# Designing a minibinder for a STAS/SEC14 domain protein

The target, a STAS/SEC14 domain-containing protein from Labilibaculum: MPDIYRYSILKDIGLIIQYHQNNITKNKMQQLKSDIINDKDFDPKFGFIVDLRNANINLTEDELLEYGNWVKENVKLKGLMRLVLLTSTPDHVAKTILFTLNENISPLQYKTFSTVEASIRWLNIDNCHLDYVTRAIEKLFVD

The starting design, a minibinder of 75 residues: MSEEEAREMYERFLSGIREKLARFGPEQQLKKLKELVETAEGLFYPKILARAVLEVAEELGFPEVVEEAEEILRQ

The target presents a largely nonpolar helical surface formed by Pro90, Val93, Ala94, Ile97 and Leu101. Beside it runs a strand, Lys111 to Phe113, leading into a loop with Ser114 and Thr115, while Glu61, Asp91 and Asn102 offer polar partners. The binder covers this site with its first two helices and the loop after the second.

All structures and binding effects here come from computation, and none is measured. Each variant mutates the binder and is compared with the best design so far, initially the starting design.

## 1. Arg12→Glu and Lys20→Gly

What follows from changing two basic residues in the first helix? Predicted affinity decreases sharply. Arg12 forms a salt bridge with target Asp91, while Lys20 forms one with Glu61, lies against Leu101 and hydrogen-bonds to Asn102. Neither replacement can make those salt bridges, and the variant yields no reliable complex. Either mutation could be responsible.

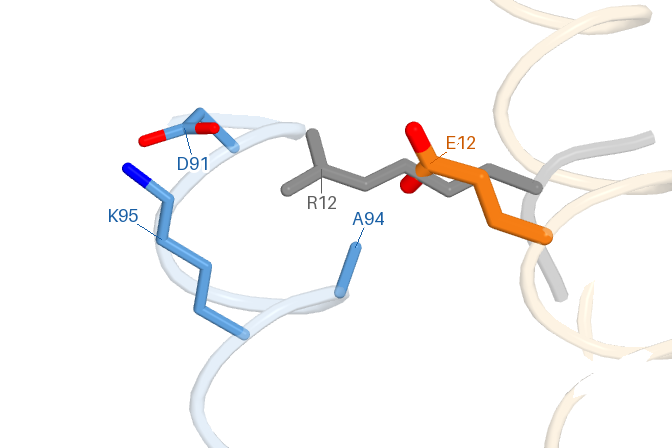
Arg12→Glu near Asp91, Ala94 and Lys95, with the old side chain gray, the new one orange and target residues blue. Each close-up shows one of several predicted models, with close polar atoms joined by dashes; the text goes by what most predictions agree on, which may be fewer bonds.

## 2. Gln28→Ala

How does Gln28→Ala, in the second helix, compare? Predicted affinity is essentially unchanged. Neither side chain makes a lasting contact with the target, which probably explains the indifference. Gln28 stays.

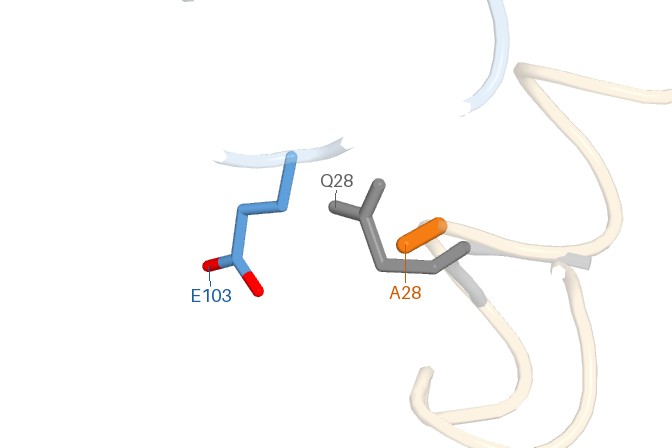
Gln28→Ala near target Glu103.

## 3. Gly16→Val, Leu43→Phe and Phe44→Thr

What about one mutation in the first helix and two in the loop? The predicted effect is strongly negative. Gly16 only grazes target Leu98, Leu43 sits against Val93, Thr112 and Phe113, and Phe44 covers Ser114 and Thr115. The variant cannot be placed reliably, leaving added bulk at 16 or 43 and the missing ring at 44 all under suspicion.

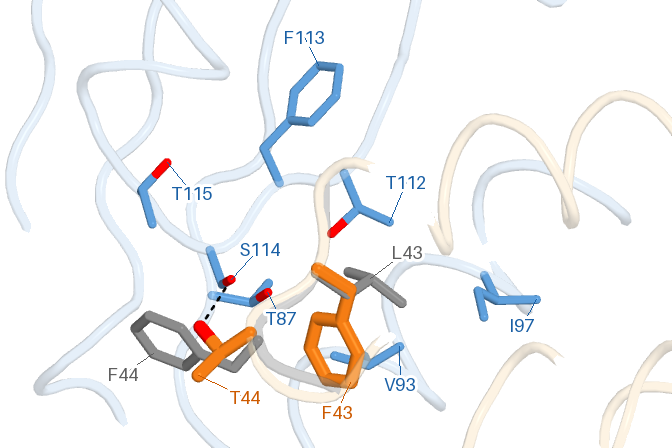
Leu43→Phe and Phe44→Thr near target Val93, Thr112, Phe113, Ser114 and Thr115.

## 4. Arg12→Leu and Leu43→Met

Suppose the first helix takes a leucine and the loop a methionine? Predicted affinity decreases steeply. Leucine cannot reproduce Arg12's salt bridge to target Asp91, and methionine replaces a branched side chain with a flexible one beside Val93. With no dependable model of the complex, the cause stays open.

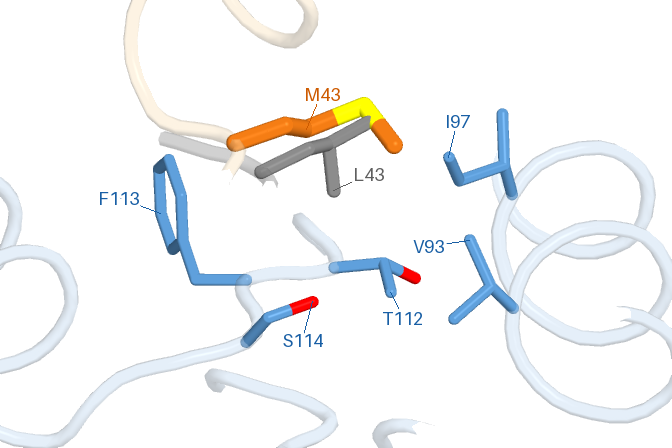
Leu43→Met near target Val93, Ile97, Thr112 and Phe113.

## 5. Lys32→Glu, Leu43→Met and Phe44→Leu

How does this trio, in the second helix and loop, fare? The predicted effect is negative. Glu32 gives up lysine's contact with target Leu101. Met43 keeps Val93 and reaches Ile97 but leaves Thr112 and Phe113, and Leu44 moves from Ser114 and Thr115 to Ser88 and Thr89.

Binder Arg12 also switches its salt bridge from target Asp91 to Glu61. Together these changes suggest that the binder has shifted, loosening its hold on the strand.

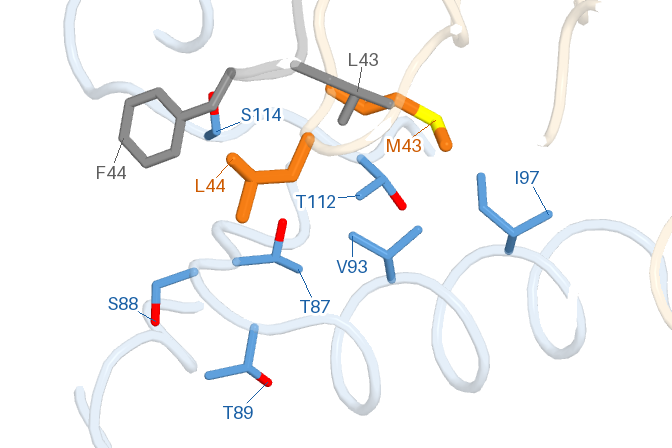
Leu43→Met and Phe44→Leu near target Ser88, Thr89, Val93, Ile97 and Ser114.

## 6. Met9→Trp and Leu36→Phe

What does an aromatic ring in each of the first two helices do? Predicted affinity decreases. Trp9 keeps target Pro90 and trades Val93 for Asp91 and Ala94, while Phe36 adds Ile97 to the existing Leu101 contact. However, hydrogen bonds from binder Lys20 to target Asn102 and from binder Glu35 to target Lys111 disappear. The extra bulk may push these partners apart.

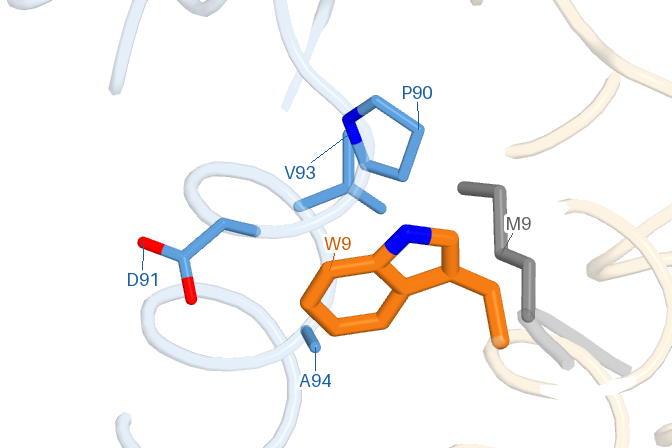
Met9→Trp near target Pro90, Asp91, Val93 and Ala94.

## 7. Lys20→Leu and Thr39→Glu

And if the first helix loses a charge while the second gains one? The predicted effect is strongly negative, and no trustworthy complex emerges. Leu20 cannot make lysine's polar bonds to target Glu61 and Asn102. Thr39 rests against Ile97 and Thr112, where a carboxylate might be costly to bury. Both explanations are plausible.

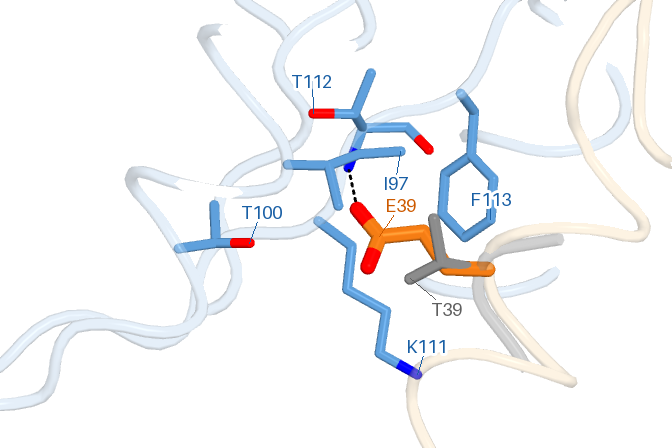
Thr39→Glu near target Ile97, Lys111 and Thr112.

## 8. Leu43→Phe

What does this loop mutation do by itself? It brings a large decrease in predicted affinity. Leu43 fits between the target's helical Val93 and the strand residues Thr112 and Phe113, whereas the Phe43 variant finds no convincing binding arrangement. The space probably cannot accommodate a rigid ring, which alone could account for variant 3.

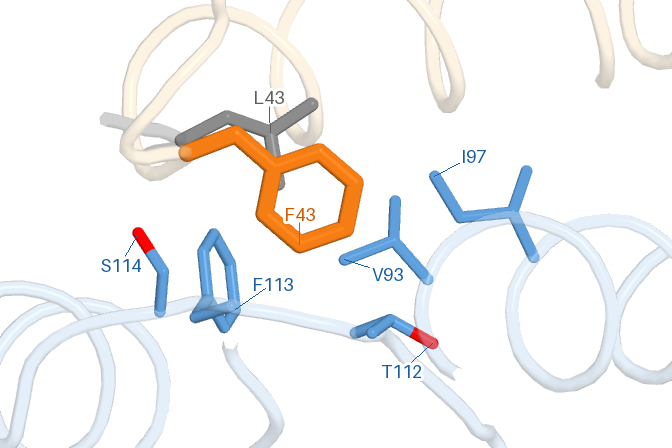
Leu43→Phe near target Val93, Ile97, Thr112 and Phe113.

## 9. Glu35→Tyr, Leu36→Ala and Phe44→Met

Where do two mutations in the second helix and one in the loop lead? Predicted affinity decreases. Tyr35 lies along target Lys111 and hydrogen-bonds to the Tyr110 backbone, replacing Glu35's backbone bond to Lys111. Ala36 hardly reaches Leu101, and Met44 keeps the backbone bond to Ser114 but leans toward Ser88, away from Thr115.

Binder Leu43 also loses target Phe113, and binder Lys20 its hydrogen bond to Asn102. These losses seem to outweigh the new contacts.

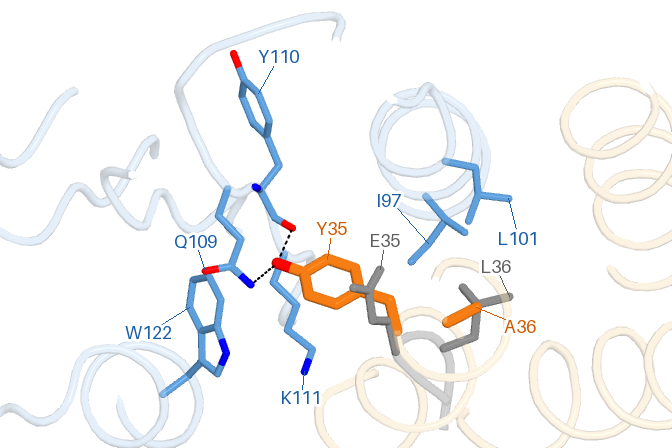
Glu35→Tyr and Leu36→Ala near target Leu101, Tyr110 and Lys111.

## 10. Glu35→Asp and Tyr45→Phe

How do two conservative substitutions compare? Predicted affinity increases, and both are carried forward. In the second helix, Glu35 reaches target Lys111 through a backbone hydrogen bond, whereas the shorter Asp35 forms a salt bridge with it. Loop position 45 has no persistent target contact with either ring. The salt bridge is the likelier explanation, although neither mutation is tested alone.

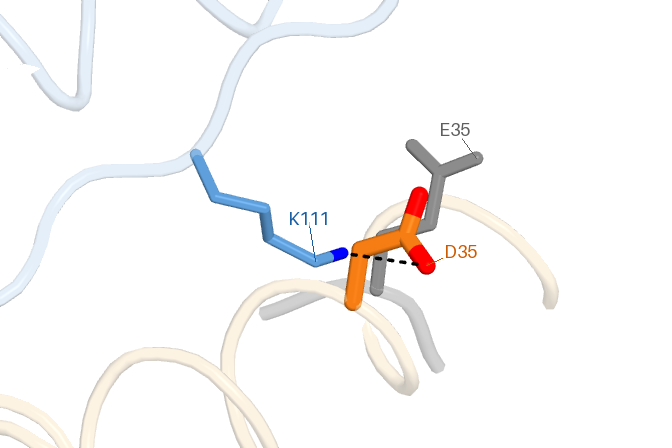
Glu35→Asp beside target Lys111.

## 11. Phe13→Tyr and Lys20→His

What comes of tyrosine and histidine in the first helix? The predicted effect is negative and large. Tyr13 retains target Ala94 and Ile97 but loses Val93, and it brings a hydroxyl to a nonpolar patch. His20 still hydrogen-bonds to Asn102 and adds a bond to the Leu101 backbone, but the Glu61 salt bridge is gone. A shorter, mostly neutral side chain may be a poor substitute for lysine here.

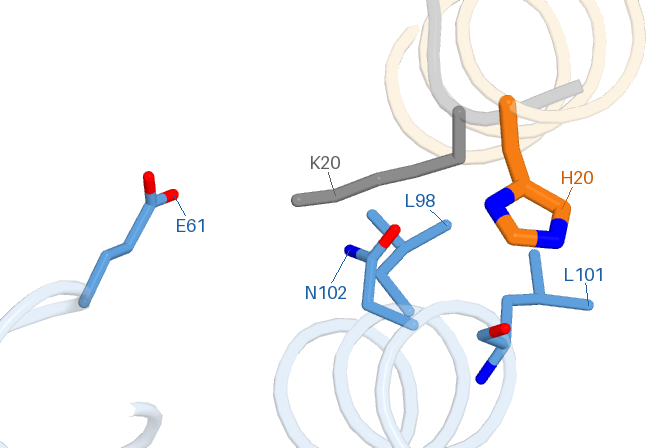
Lys20→His near target Glu61, Leu101 and Asn102.

## 12. Arg12→Glu

What happens when this charge in the first helix is reversed on its own? The predicted effect is positive, and Glu12 joins the best design so far. It keeps target Ala94 but forfeits the Asp91 salt bridge. Binder Leu43 gains target Ile97, while other contacts fade, including binder Phe13 with Val93 and binder Thr39 with Thr112.

These contacts do not explain the gain. They do show that the Asp91 salt bridge is dispensable, which points to Lys20→Gly as the likely problem in variant 1.

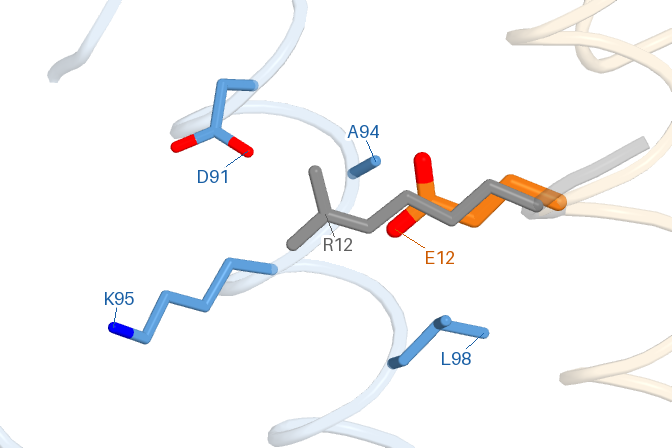
Arg12→Glu near target Asp91, Ala94, Lys95 and Leu98.

## 13. Lys31→His, Thr39→Ile and Leu43→Met

How does this set, spanning the second helix and loop, perform? Predicted affinity decreases greatly, with no reliable complex to inspect. Lys31 only brushes target Asn104, but Thr39 and Leu43 both meet Ile97 at the heart of the site. Reshaping these neighbors may spoil the fit. Every variant containing Met43 ranks lower, though it always has companion mutations.

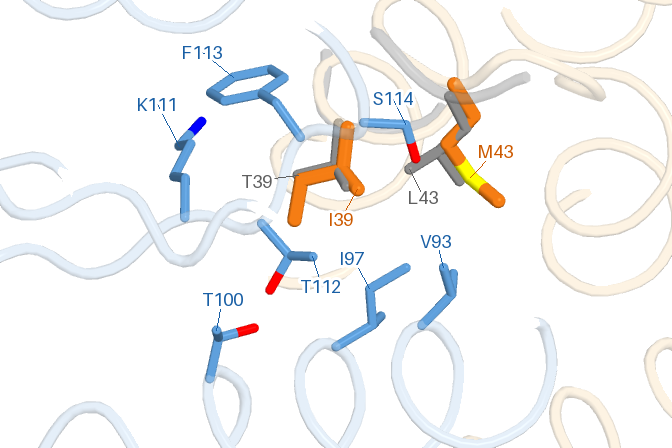
Thr39→Ile and Leu43→Met near target Val93, Ile97, Thr112 and Phe113.

## 14. Met9→Leu, Lys32→Arg and Phe44→Tyr

What if three residues are each exchanged for a close relative? A large decrease in predicted affinity follows. Leu9 keeps target Pro90 but loses Val93. Arg32 reproduces lysine's contact and hydrogen bond with Leu101, and Tyr44 preserves the contacts with Ser88, Ser114 and Thr115 while adding hydrogen bonds to Ser114. Little here explains so large a drop.

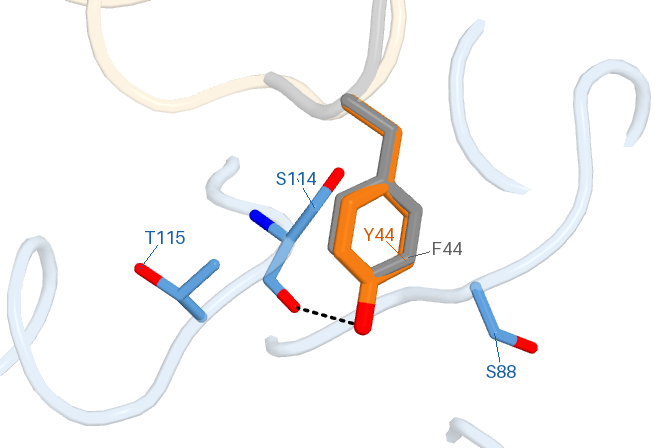
Phe44→Tyr near target Ser88, Ser114 and Thr115.

## 15. Glu12→Arg, Thr39→Val and Phe44→Arg

What results when arginine returns to position 12 alongside two other mutations? The predicted effect is strongly negative. Arg12 regains the salt bridge to target Asp91, and Val39 adds Lys111 and Thr112 to its Ile97 contact. Arg44, however, scarcely meets Ser88 and Ser114 and leaves Thr115. Losing the ring's coverage probably compounds the cost of undoing variant 12.

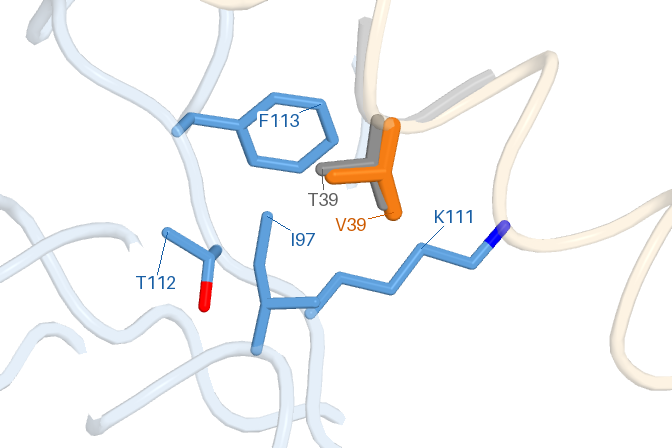
Thr39→Val near target Ile97, Lys111, Thr112 and Phe113.

## 16. Met9→Leu, Phe13→Leu and Arg23→Lys

How do three mutations along the first helix fare? Predicted affinity increases, and all three are kept. Leu9 holds target Pro90 and exchanges Val93 for Ala94, while Leu13 gives up Ala94 and stays on Ile97. Position 23 makes no sustained contact before or after.

Binder Thr39 recovers target Thr112, binder Phe44 regains its backbone bond to Ser114, and binder Leu49 reaches Ile97, though some other contacts lapse. The leucines may let the binder settle better, but Leu9 also appears in variant 14, so any benefit seems to depend on context.

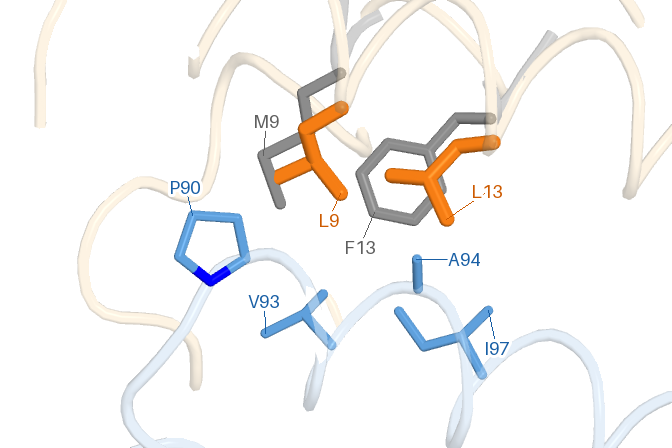
Met9→Leu and Phe13→Leu near target Pro90, Val93, Ala94 and Ile97.

## 17. Ile17→Pro and Phe44→Glu

What do a proline in the first helix and an acid in the loop bring? Predicted affinity decreases sharply. Pro17 still touches target Leu101, as isoleucine does, but proline tends to distort helices. Glu44 keeps the backbone bond to Ser114 while losing the ring's contacts with Ser114 and Thr115. Either change could be costly.

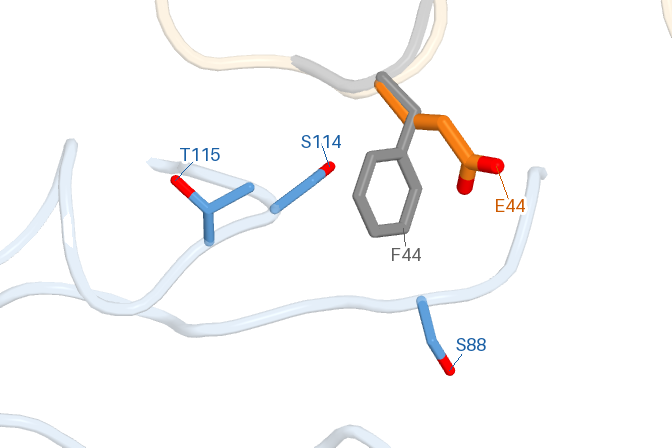
Phe44→Glu near target Ser88, Ser114 and Thr115.

## 18. Ile17→Lys

What does lysine do at this position in the first helix? The predicted effect is strongly negative. Ile17 makes a nonpolar contact with target Leu101, whereas the Lys17 variant gives no credible complex. A charge probably suits this hydrophobic spot poorly, and it may also unsettle the binder's fold.

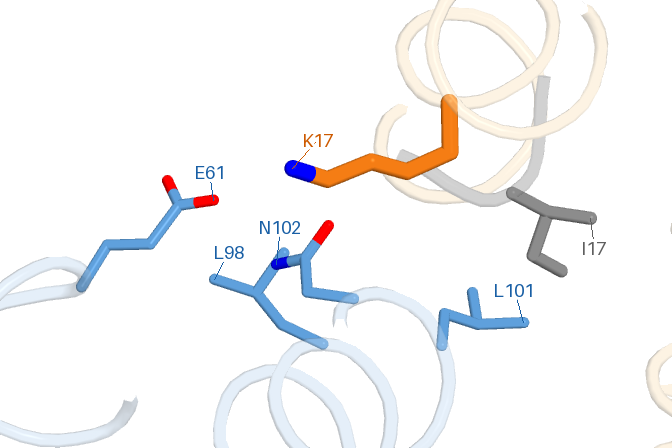
Ile17→Lys near target Glu61, Leu98, Leu101 and Asn102.

## 19. Lys32→Phe

How does phenylalanine compare with lysine in the second helix? Predicted affinity decreases. Both side chains lie against target Leu101, so the contacts offer no explanation, and Lys32 stays.

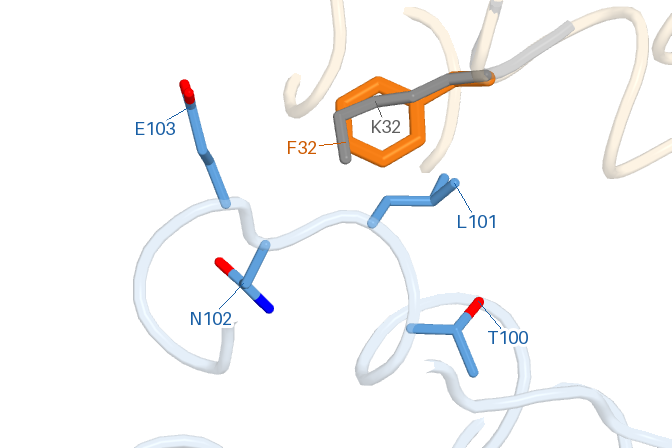
Lys32→Phe near target Thr100, Leu101, Asn102 and Glu103.

## What this target wants from a binder

The best design overall is variant 16, whose predicted affinity is far above that of the starting design. It carries Met9→Leu, Arg12→Glu, Phe13→Leu, Arg23→Lys, Glu35→Asp and Tyr45→Phe, and its interface is modelled with confidence.

Its sequence: MSEEEARELYEELLSGIREKLAKFGPEQQLKKLKDLVETAEGLFFPKILARAVLEVAEELGFPEVVEEAEEILRQ

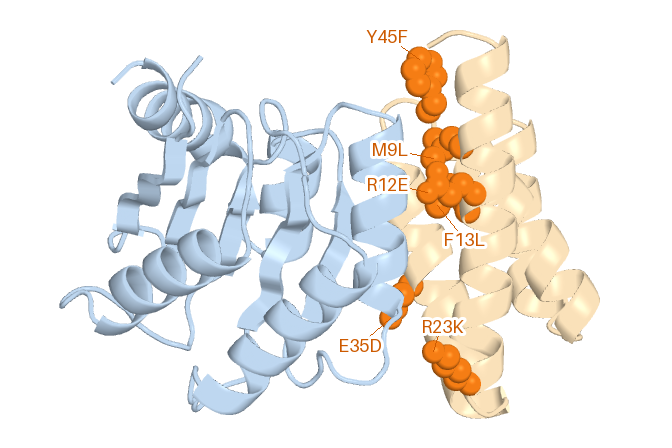
The whole final complex, with the target pale blue, the binder pale orange and side chains that differ from the start as orange spheres.

The predictions favor moderately sized aliphatic side chains over the target's helical surface: binder Leu9 on Pro90 and Ala94, Leu13 on Ile97, and Ile17 and Leu36 on Leu101. Toward the strand, they favor a small threonine at binder position 39, leucine at 43 and phenylalanine at 44, with the loop's backbone hydrogen-bonded to target Ser114. Every variant altering these three positions ranks lower, although only Leu43→Phe is isolated.

Around this core, the favored pattern pairs binder Lys20 with target Glu61 and Asn102, and binder Asp35 and Glu38 with target Lys111. At binder position 12, glutamate is preferred to arginine despite the lost salt bridge.

The clearest things to avoid, by these predictions, are phenylalanine at binder positions 43 and 32 and lysine at 17. Variants with several mutations also caution against replacing Lys20 or Phe44, or adding aromatic bulk at 9 and 36.